The target is a bacterial protein annotated as antitermination protein NusB, and the sequence shown may represent one domain of it.

Target sequence: MSQKYHFQAVIESAGGGGAFVIIPFDVEKVFGQKRVKIRATIDGEPYRGTLVRMGTPHHMLLVLKEIREKIGKSFGDEVTIEFEEDLETRQVVIPADLQQAFKAAPAAQAFFNRLSYSHQREYVNWIAEAKREQTRQSRIQRTIEMLIQGKSEH

The binder is a nanobody of 122 residues, with this starting sequence: EVQLVESGGGLVQPGGSLRLSCAASGFTFSSYLMAWYRQAPGKGRELVAGIAEDDVTGVADSVKGRFTISRDNAKNTLYLQMNSLRPEDTAVYYCAASRDNGGVEDEEFDYWGQGTLVTVSS

The two are predicted to dock like this:
């Protein structure tokens, strides 16, 4: 059951005509992730995307031009945001033997889940490329070790 | 196949200006998250500026007010206008692109260019 978030925020302008709202809490602390896929409503208008951070300490939610047109609002206007994490947006298929190894190493699983899709895929592909079962199991164990060490790449 | 090719680097005096270009091919440019990164000798790669969908932009604090990121979707070209250059801006500058419109500080870029050298020296 995903947590839902609700807040009001003012539409802000970034150079180049784009618009966003500031997320009023520490997204990385709350979600344990720097990158969070979401599904949301902006004044009731549906939006799916990723919370972004563009060289600032705060994550932003984009308010696309199409959405601003639909809700009849622009820069300086207040909107009501409801959102939840979108767990179905983009996921690496974790093979069963790796998933079983994660059960025995929760810290490794937590770190893996915070990795980008690209880094997750690289670990999974490396495991899948093994031609022999013994090599595959060795790569799974090495993956767990590297994840515990905080390594985003094998 | 996605390709990113940077150009416009060179030697410039402190206080000078350069404009970097990144020519992109093999994808629909306007929907990608694009960024400029730089890597000075002996240092890690750092974010300089990013541009997301609808041209929402951000710049690193160290270059704020001096550097501007922009793009021309009709030409599939990303730009970095660098003004008031300082010796500490000396680095190889890289263009990066991601299909996933996530935050640039996550370094989740699928594609990277080869880099263009910028040297700021008197």
């Amino acid at each position: 059951m995903s947590q839902k978030y609700h807040f009001q925020a003012v539409i802000e302008s970034a150079g180049g005509g784009g618009a966003f709202v500031i997320i009023p809490f520490d997204v990385e602390k709350v979600f344990g992730q720097k990158r969070v896929k979401i599904r949301a409503t902006i004044d009731g208008e549906p939006y799916r995307g990723t919370l972004v951070r563009m060289g600032t300490p705060h994550h932003m939610l984009l308010v696309l031009k199409e959405i601003r047109e639909k809700i009849g609002k622009s820069f300086g206007d207040e909107v009501t945001i409801e959102f939840e994490e979108d767990l179905e947006t983009r996921q690496v298929v974790i093979p069963a033997d790796l998933q079983q190894a994660f059960k025995a190493a929760p810290a490794a699983q937590a770190f893996f889940n915070r990795l980008s899709y690209s880094h997750q895929r690289e670990y999974v592909n490396w495991i899948a490329e093994a031609k022999r079962e013994q090599t595959r199991q060795s790569r799974i164990q090495r993956t767990i070790e590297m994840l515990i060490q905080g390594k985003s790449e094998h | 196949e996605v390709q990113l090719v940077e150009s416009g680097g060179g030697l410039v005096q402190p206080g000078g200006s350069l404009r970097l270009s990144c020519a992109a091919s093999g994808f629909t440019f306007s929907s990608y998250l694009m960024a400029w990164y730089r890597q000075a000798p002996g240092k890690g790669r750092e974010l300089v500026a990013g541009i997301a969908e609808d041209d929402v932009t951000g710049v690193a604090d160290s270059v704020k007010g001096r550097f501007t990121i922009s793009r021309d979707n009709a030409k599939n070209t990303l730009y970095l206008q660098m003004n008031s250059l300082r010796p500490e801006d000396t680095a190889v500058y890289y263009c990066a692109a991601s299909r996933d419109n996530g935050g640039v500080e996550d370094e989740e870029f699928d594609y990277w260019g080869q880099g263009t050298l910028v040297t700021v020296s008197s």

The site on the target combines a glycine-rich loop (G15 to G18), nonpolar side chains (A19, F20, M54, L62 and L64) and basic residues in loops (K34, R35 and R53) and a helix (K65 and R68). The nanobody approaches it mainly through CDR2 and CDR3. All structures and binding effects described here are computed, not measured.

## Mutant 1: E105->S

In CDR3, E105 rests against target R53 and forms a salt bridge with it. Serine is predicted to destabilize the complex, so the starting design remains the current lead. The mutant cannot be placed reliably, but a short, neutral side chain presumably forfeits the charge pairing.

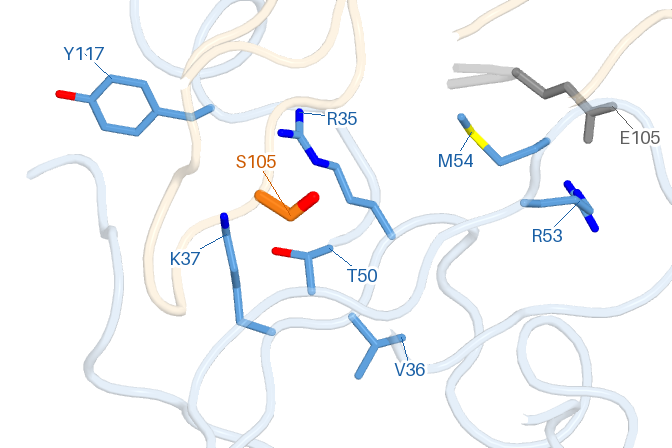
E105->S overlaid on the earlier pose near target R53 and M54, with the old side chain gray, the new one orange and target residues blue. Here and below, any dashes link polar atoms that lie close in one sampled model; the text counts only contacts that most of the models share.

## Mutant 2: D54->E/E108->D

CDR2 residue D54 contacts target L64 and hydrogen-bonds to the backbones of G18 and K65, while E108 in CDR3 pairs with target R35. The substitutions are expected to enhance affinity, and both are carried forward.

In a shifted pose, E54 keeps those contacts, lies against target K65 and forms a salt bridge with R68, whereas D108 has no consistent partner. Glutamate's longer reach plausibly supplies the gain, although neither substitution is tested alone.

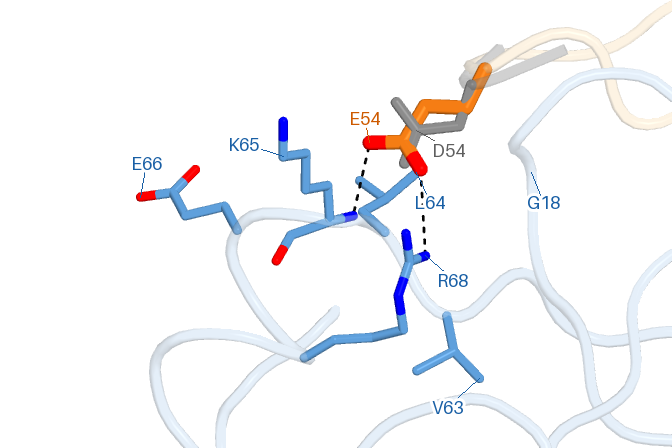
D54->E beside target G18, L64, K65 and R68.

## Mutant 3: I51->Q/E53->L

Within CDR2, I51 grazes target M54 and E53 leans on target L64. The pair is predicted to be severely damaging and is discarded. No dependable pose emerges. Glutamine may disturb the packing that supports CDR2, but the two effects cannot be separated here.

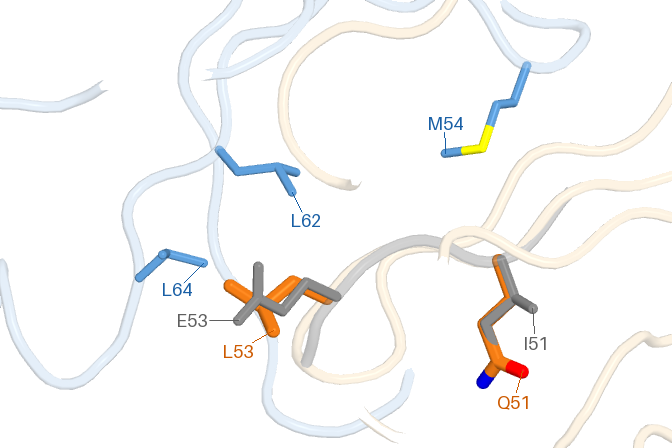
I51->Q/E53->L overlaid on the earlier pose, with target M54, L62 and L64.

## Mutant 4: V56->F/N101->Y

V56 in CDR2 nestles among target G18, A19, F20 and L62, while N101 in CDR3 brushes target K37, T50 and R90. This mutant scores far below the current lead. Its placement is uncertain; phenylalanine may overfill the valine's niche, though tyrosine could also contribute.

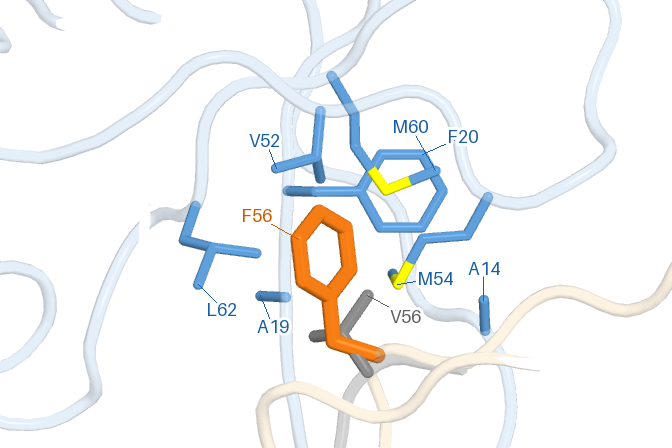
V56->F overlaid on the earlier pose among target A19, F20 and L62.

## Mutant 5: V59->Y/G103->Q

CDR2 residue V59 shares a backbone hydrogen bond with target M54, and G103 in CDR3 lightly touches target R35. The substitutions are predicted to be tolerated, with essentially no change, and are not retained. Y59 only skims target M54 and G55, and Q103 finds no lasting contact, suggesting that the added bulk contributes little.

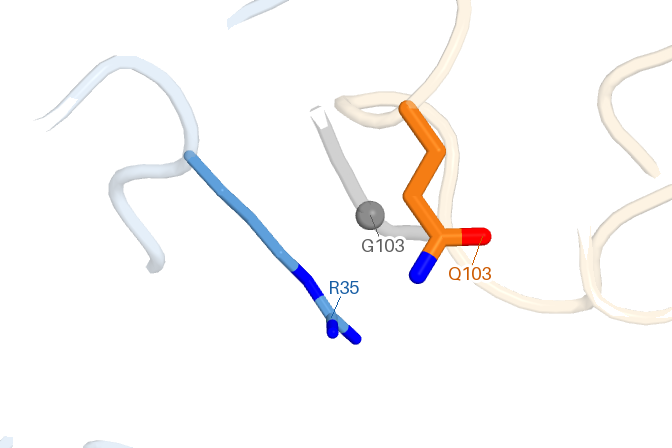
G103->Q near target R35, with the old binder superposed on the new pose.

## Mutant 6: G58->F/D108->T

G58 in CDR2 just reaches target M54, while D108 in CDR3 lacks a stable partner. Replacing both is computed to be unfavorable.

The pose moves, setting F58 against target M54 and T56. T108 makes a backbone hydrogen bond to target R35 and binder E107 pairs with target K34, but V59 loses its backbone bond to target M54. That loss, or the removal of an acid near a basic patch, may outweigh the additions.

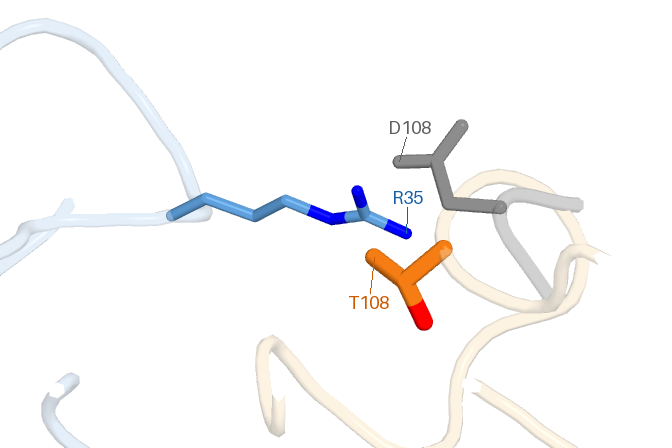
D108->T near target R35, with the old binder superposed on the new pose.

## Mutant 7: G50->K/R99->H

G50 in CDR2 has marginal contact with target M54, and R99 in CDR3 has no regular partner. The mutant is expected to reduce affinity sharply. It yields no trustworthy pose. Lysine may not fit where glycine sits, although a structural role for R99 is also possible.

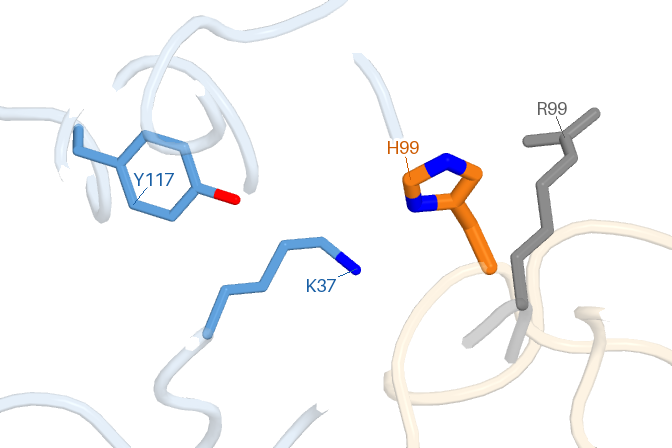
R99->H with target K37 and Y117.

## Mutant 8: T57->W/G58->Y

Both CDR2 residues graze target M54, and T57 also brushes target A14. The aromatic pair is predicted to destabilize the complex greatly. New contacts cannot be assigned, but adjacent large rings might prevent CDR2 from approaching the target closely.

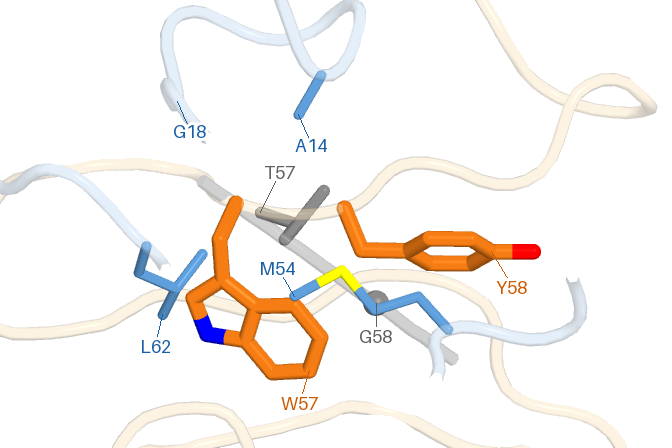
T57->W/G58->Y with target A14, G18, M54 and L62.

## Mutant 9: S98->D

In CDR3, S98 makes only glancing contact with target R35. Aspartate is predicted to be advantageous and joins E54 and D108 in the current lead.

D98 forms a salt bridge with target R35. Binder F109 also settles against that arginine, and V56 against target A14. The gain belongs to this single substitution and probably reflects a negative charge placed beside the arginine with little extra bulk.

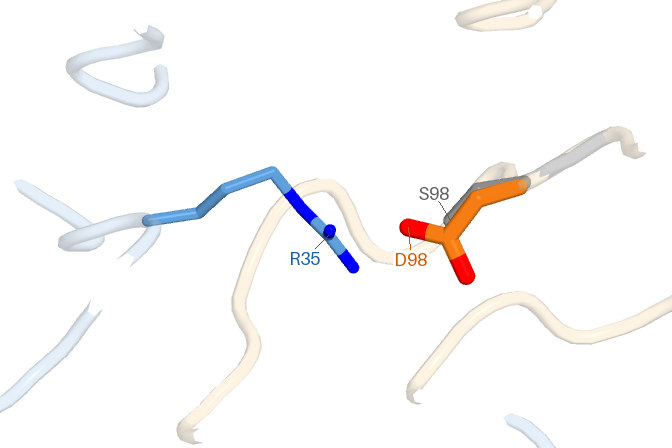
S98->D beside target R35, with the old binder superposed on the new pose.

## Mutant 10: G50->T

Binder G50, at the fringe of target M54, now changes alone. The threonine variant scores far below the current lead and cannot be positioned with confidence. Together with the lysine-containing mutant, this suggests that CDR2 needs glycine's small size or backbone freedom here.

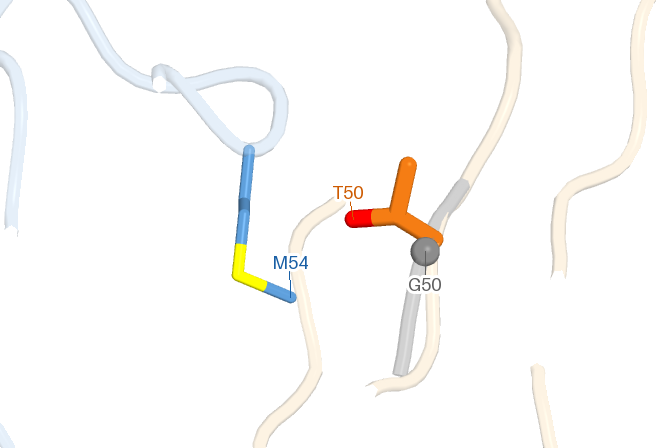
G50->T beside target M54.

## Mutant 11: G102->Y

The backbone of G102 in CDR3 hydrogen-bonds to target R35. Tyrosine is expected to reduce affinity and is not kept. Y102 lies against target K37, T89 and R90, but the hydrogen bond disappears. The new packing apparently fails to compensate for that bond or for glycine's flexibility.

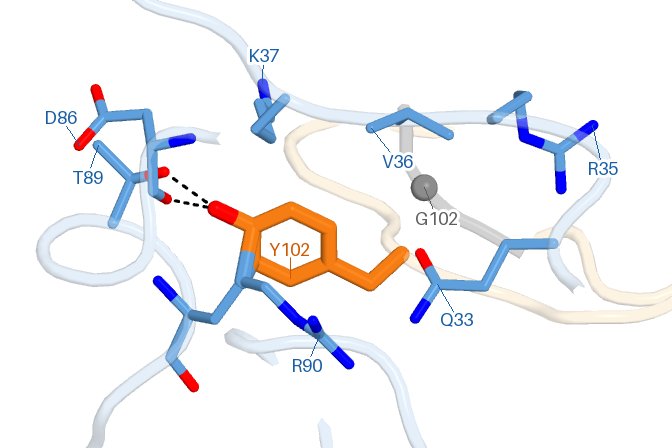
G102->Y among target R35, K37, T89 and R90.

## Mutant 12: L33->E/D55->Q

L33 in CDR1 rests on target R35 and M54, while D55 in CDR2 skims target A14 and G16. The combination is computed to be highly unfavorable, and its binding geometry is unresolved. Putting a charge against methionine may spoil nonpolar packing, though the glutamine could share responsibility.

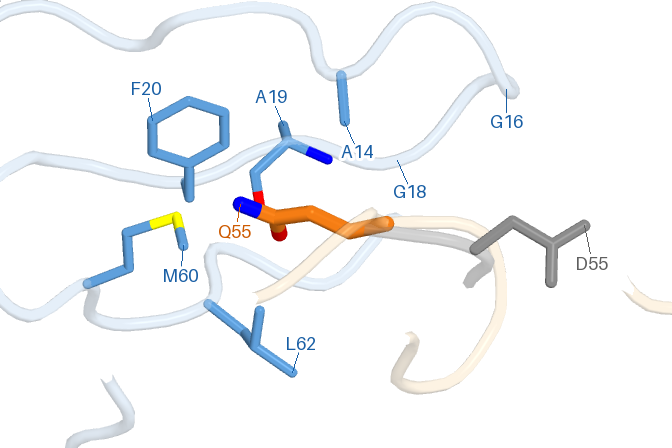
D55->Q overlaid on the earlier pose near target A14, G16 and G18.

## Mutant 13: L33->W/N101->Q

L33 again starts against target R35 and M54, and N101 in CDR3 lightly touches target T50. This pair scores below the current lead. W33 contacts target V52 and M54 but no longer R35, while Q101 only grazes target R35 and T50. Leucine may suit this space better, although its effect is not isolated.

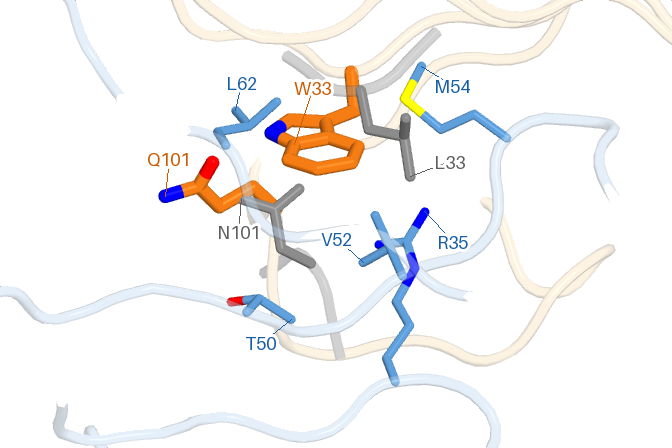
L33->W/N101->Q with target R35, T50, V52 and M54.

## Mutant 14: E53->L/G103->P

E53 in CDR2 leans on target L64, and G103 in CDR3 now shares backbone hydrogen bonds with target K34 and R35. The substitutions are predicted to stabilize the complex, and both enter the current lead.

L53 contacts target L62 and L64, while P103 trades the hydrogen bonds for packing against target K34 and R35. As the pose shifts, binder D55 and T57 gain backbone bonds to target G16 and A14, respectively, and T57 meets G15. Binder L47, A52 and V56 lose their respective contacts with target M54, L62 and A14.

Leucine plausibly suits the nonpolar patch and proline may stiffen CDR3, but neither can be credited alone. The result also suggests that mutant 3 suffers from I51->Q or from its different context.

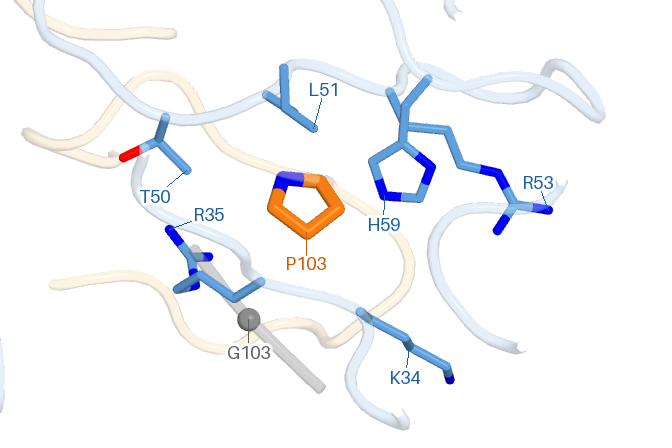
G103->P near target K34, R35 and R53, with the old binder superposed on the new pose.

## Mutant 15: L53->F/V56->I

In CDR2, L53 covers target L62 and L64, and V56 fits against target G18, A19, F20 and L62. Enlarging both is predicted to be severely damaging. No reliable pose is obtained, but because both side chains remain nonpolar, size or shape is the likelier cause.

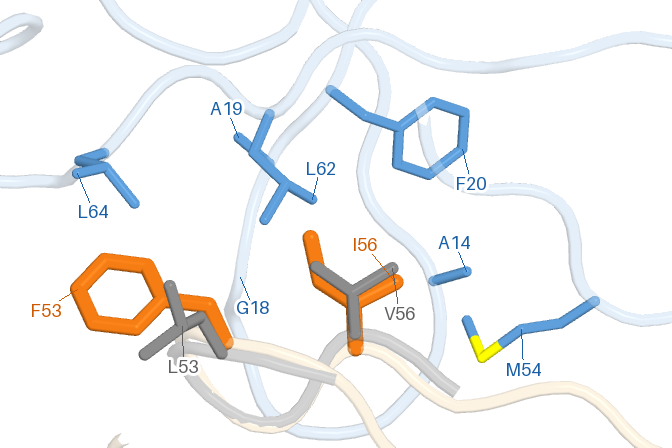
L53->F/V56->I overlaid on the earlier pose among target A19, F20, L62 and L64.

## Mutant 16: G58->T

G58 in CDR2 has only faint contact with target M54. Threonine is computed to be unfavorable, leaving the current lead unchanged.

T58 rests on target M54 and hydrogen-bonds to its backbone. However, D55 loses its backbone bond to target G16, and V56 exchanges target F20 and L62 for A14. A side chain here seems to displace neighboring contacts, which also fits the phenylalanine and tyrosine mutants.

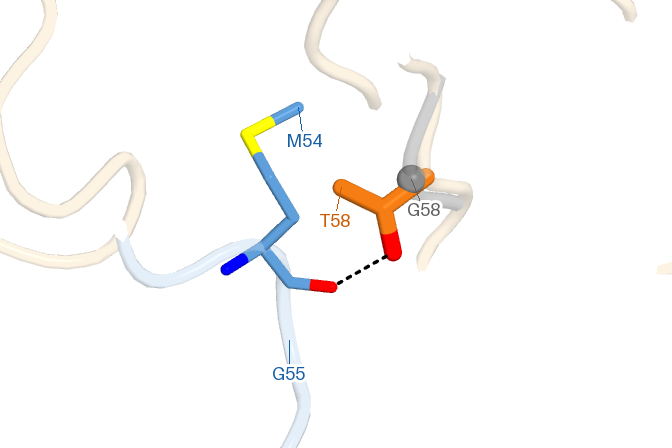
G58->T beside target M54 and G55, with the old binder superposed on the new pose.

## The resulting interface

The best design is mutant 14, which carries E53->L/D54->E/S98->D/G103->P/E108->D. It scores far above the start, and its interface is predicted with confidence.

Final sequence: EVQLVESGGGLVQPGGSLRLSCAASGFTFSSYLMAWYRQAPGKGRELVAGIALEDVTGVADSVKGRFTISRDNAKNTLYLQMNSLRPEDTAVYYCAADRDNGPVEDEDFDYWGQGTLVTVSS

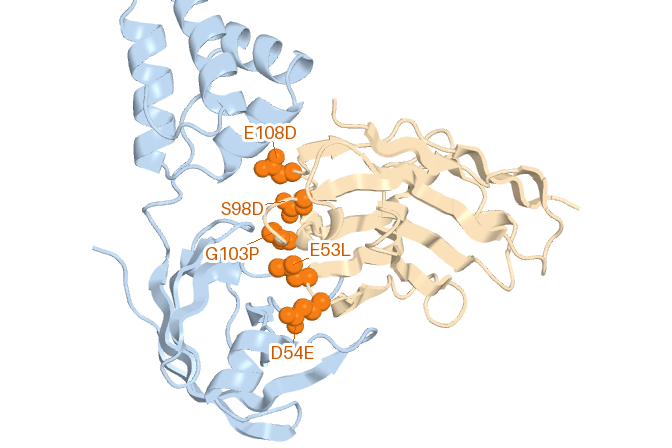
The whole final complex, with the target pale blue, the binder pale orange and side chains that differ from the start as orange spheres.

The predictions favor a CDR2 whose backbone bonds to target A14, G16 and G18, with moderately sized nonpolar residues at binder positions 33, 53 and 56 covering the patch around target M54, L62 and L64. They also favor acids facing the target's arginines: E54 for R68, E105 for R53, and D98, accompanied by D100, D106 and D108, for R35. Single substitutions support D98 and E105 most directly. In CDR3, P103 lies against target K34 and R35, while G102 and V104 bond to the backbone of target R53.

The same predictions argue against removing the charge at binder position 105 or replacing the glycines at 50, 58 and 102. On the weaker evidence of paired substitutions, they also disfavor a charge at 33 and side chains larger than leucine at 33 and 53 or valine at 56.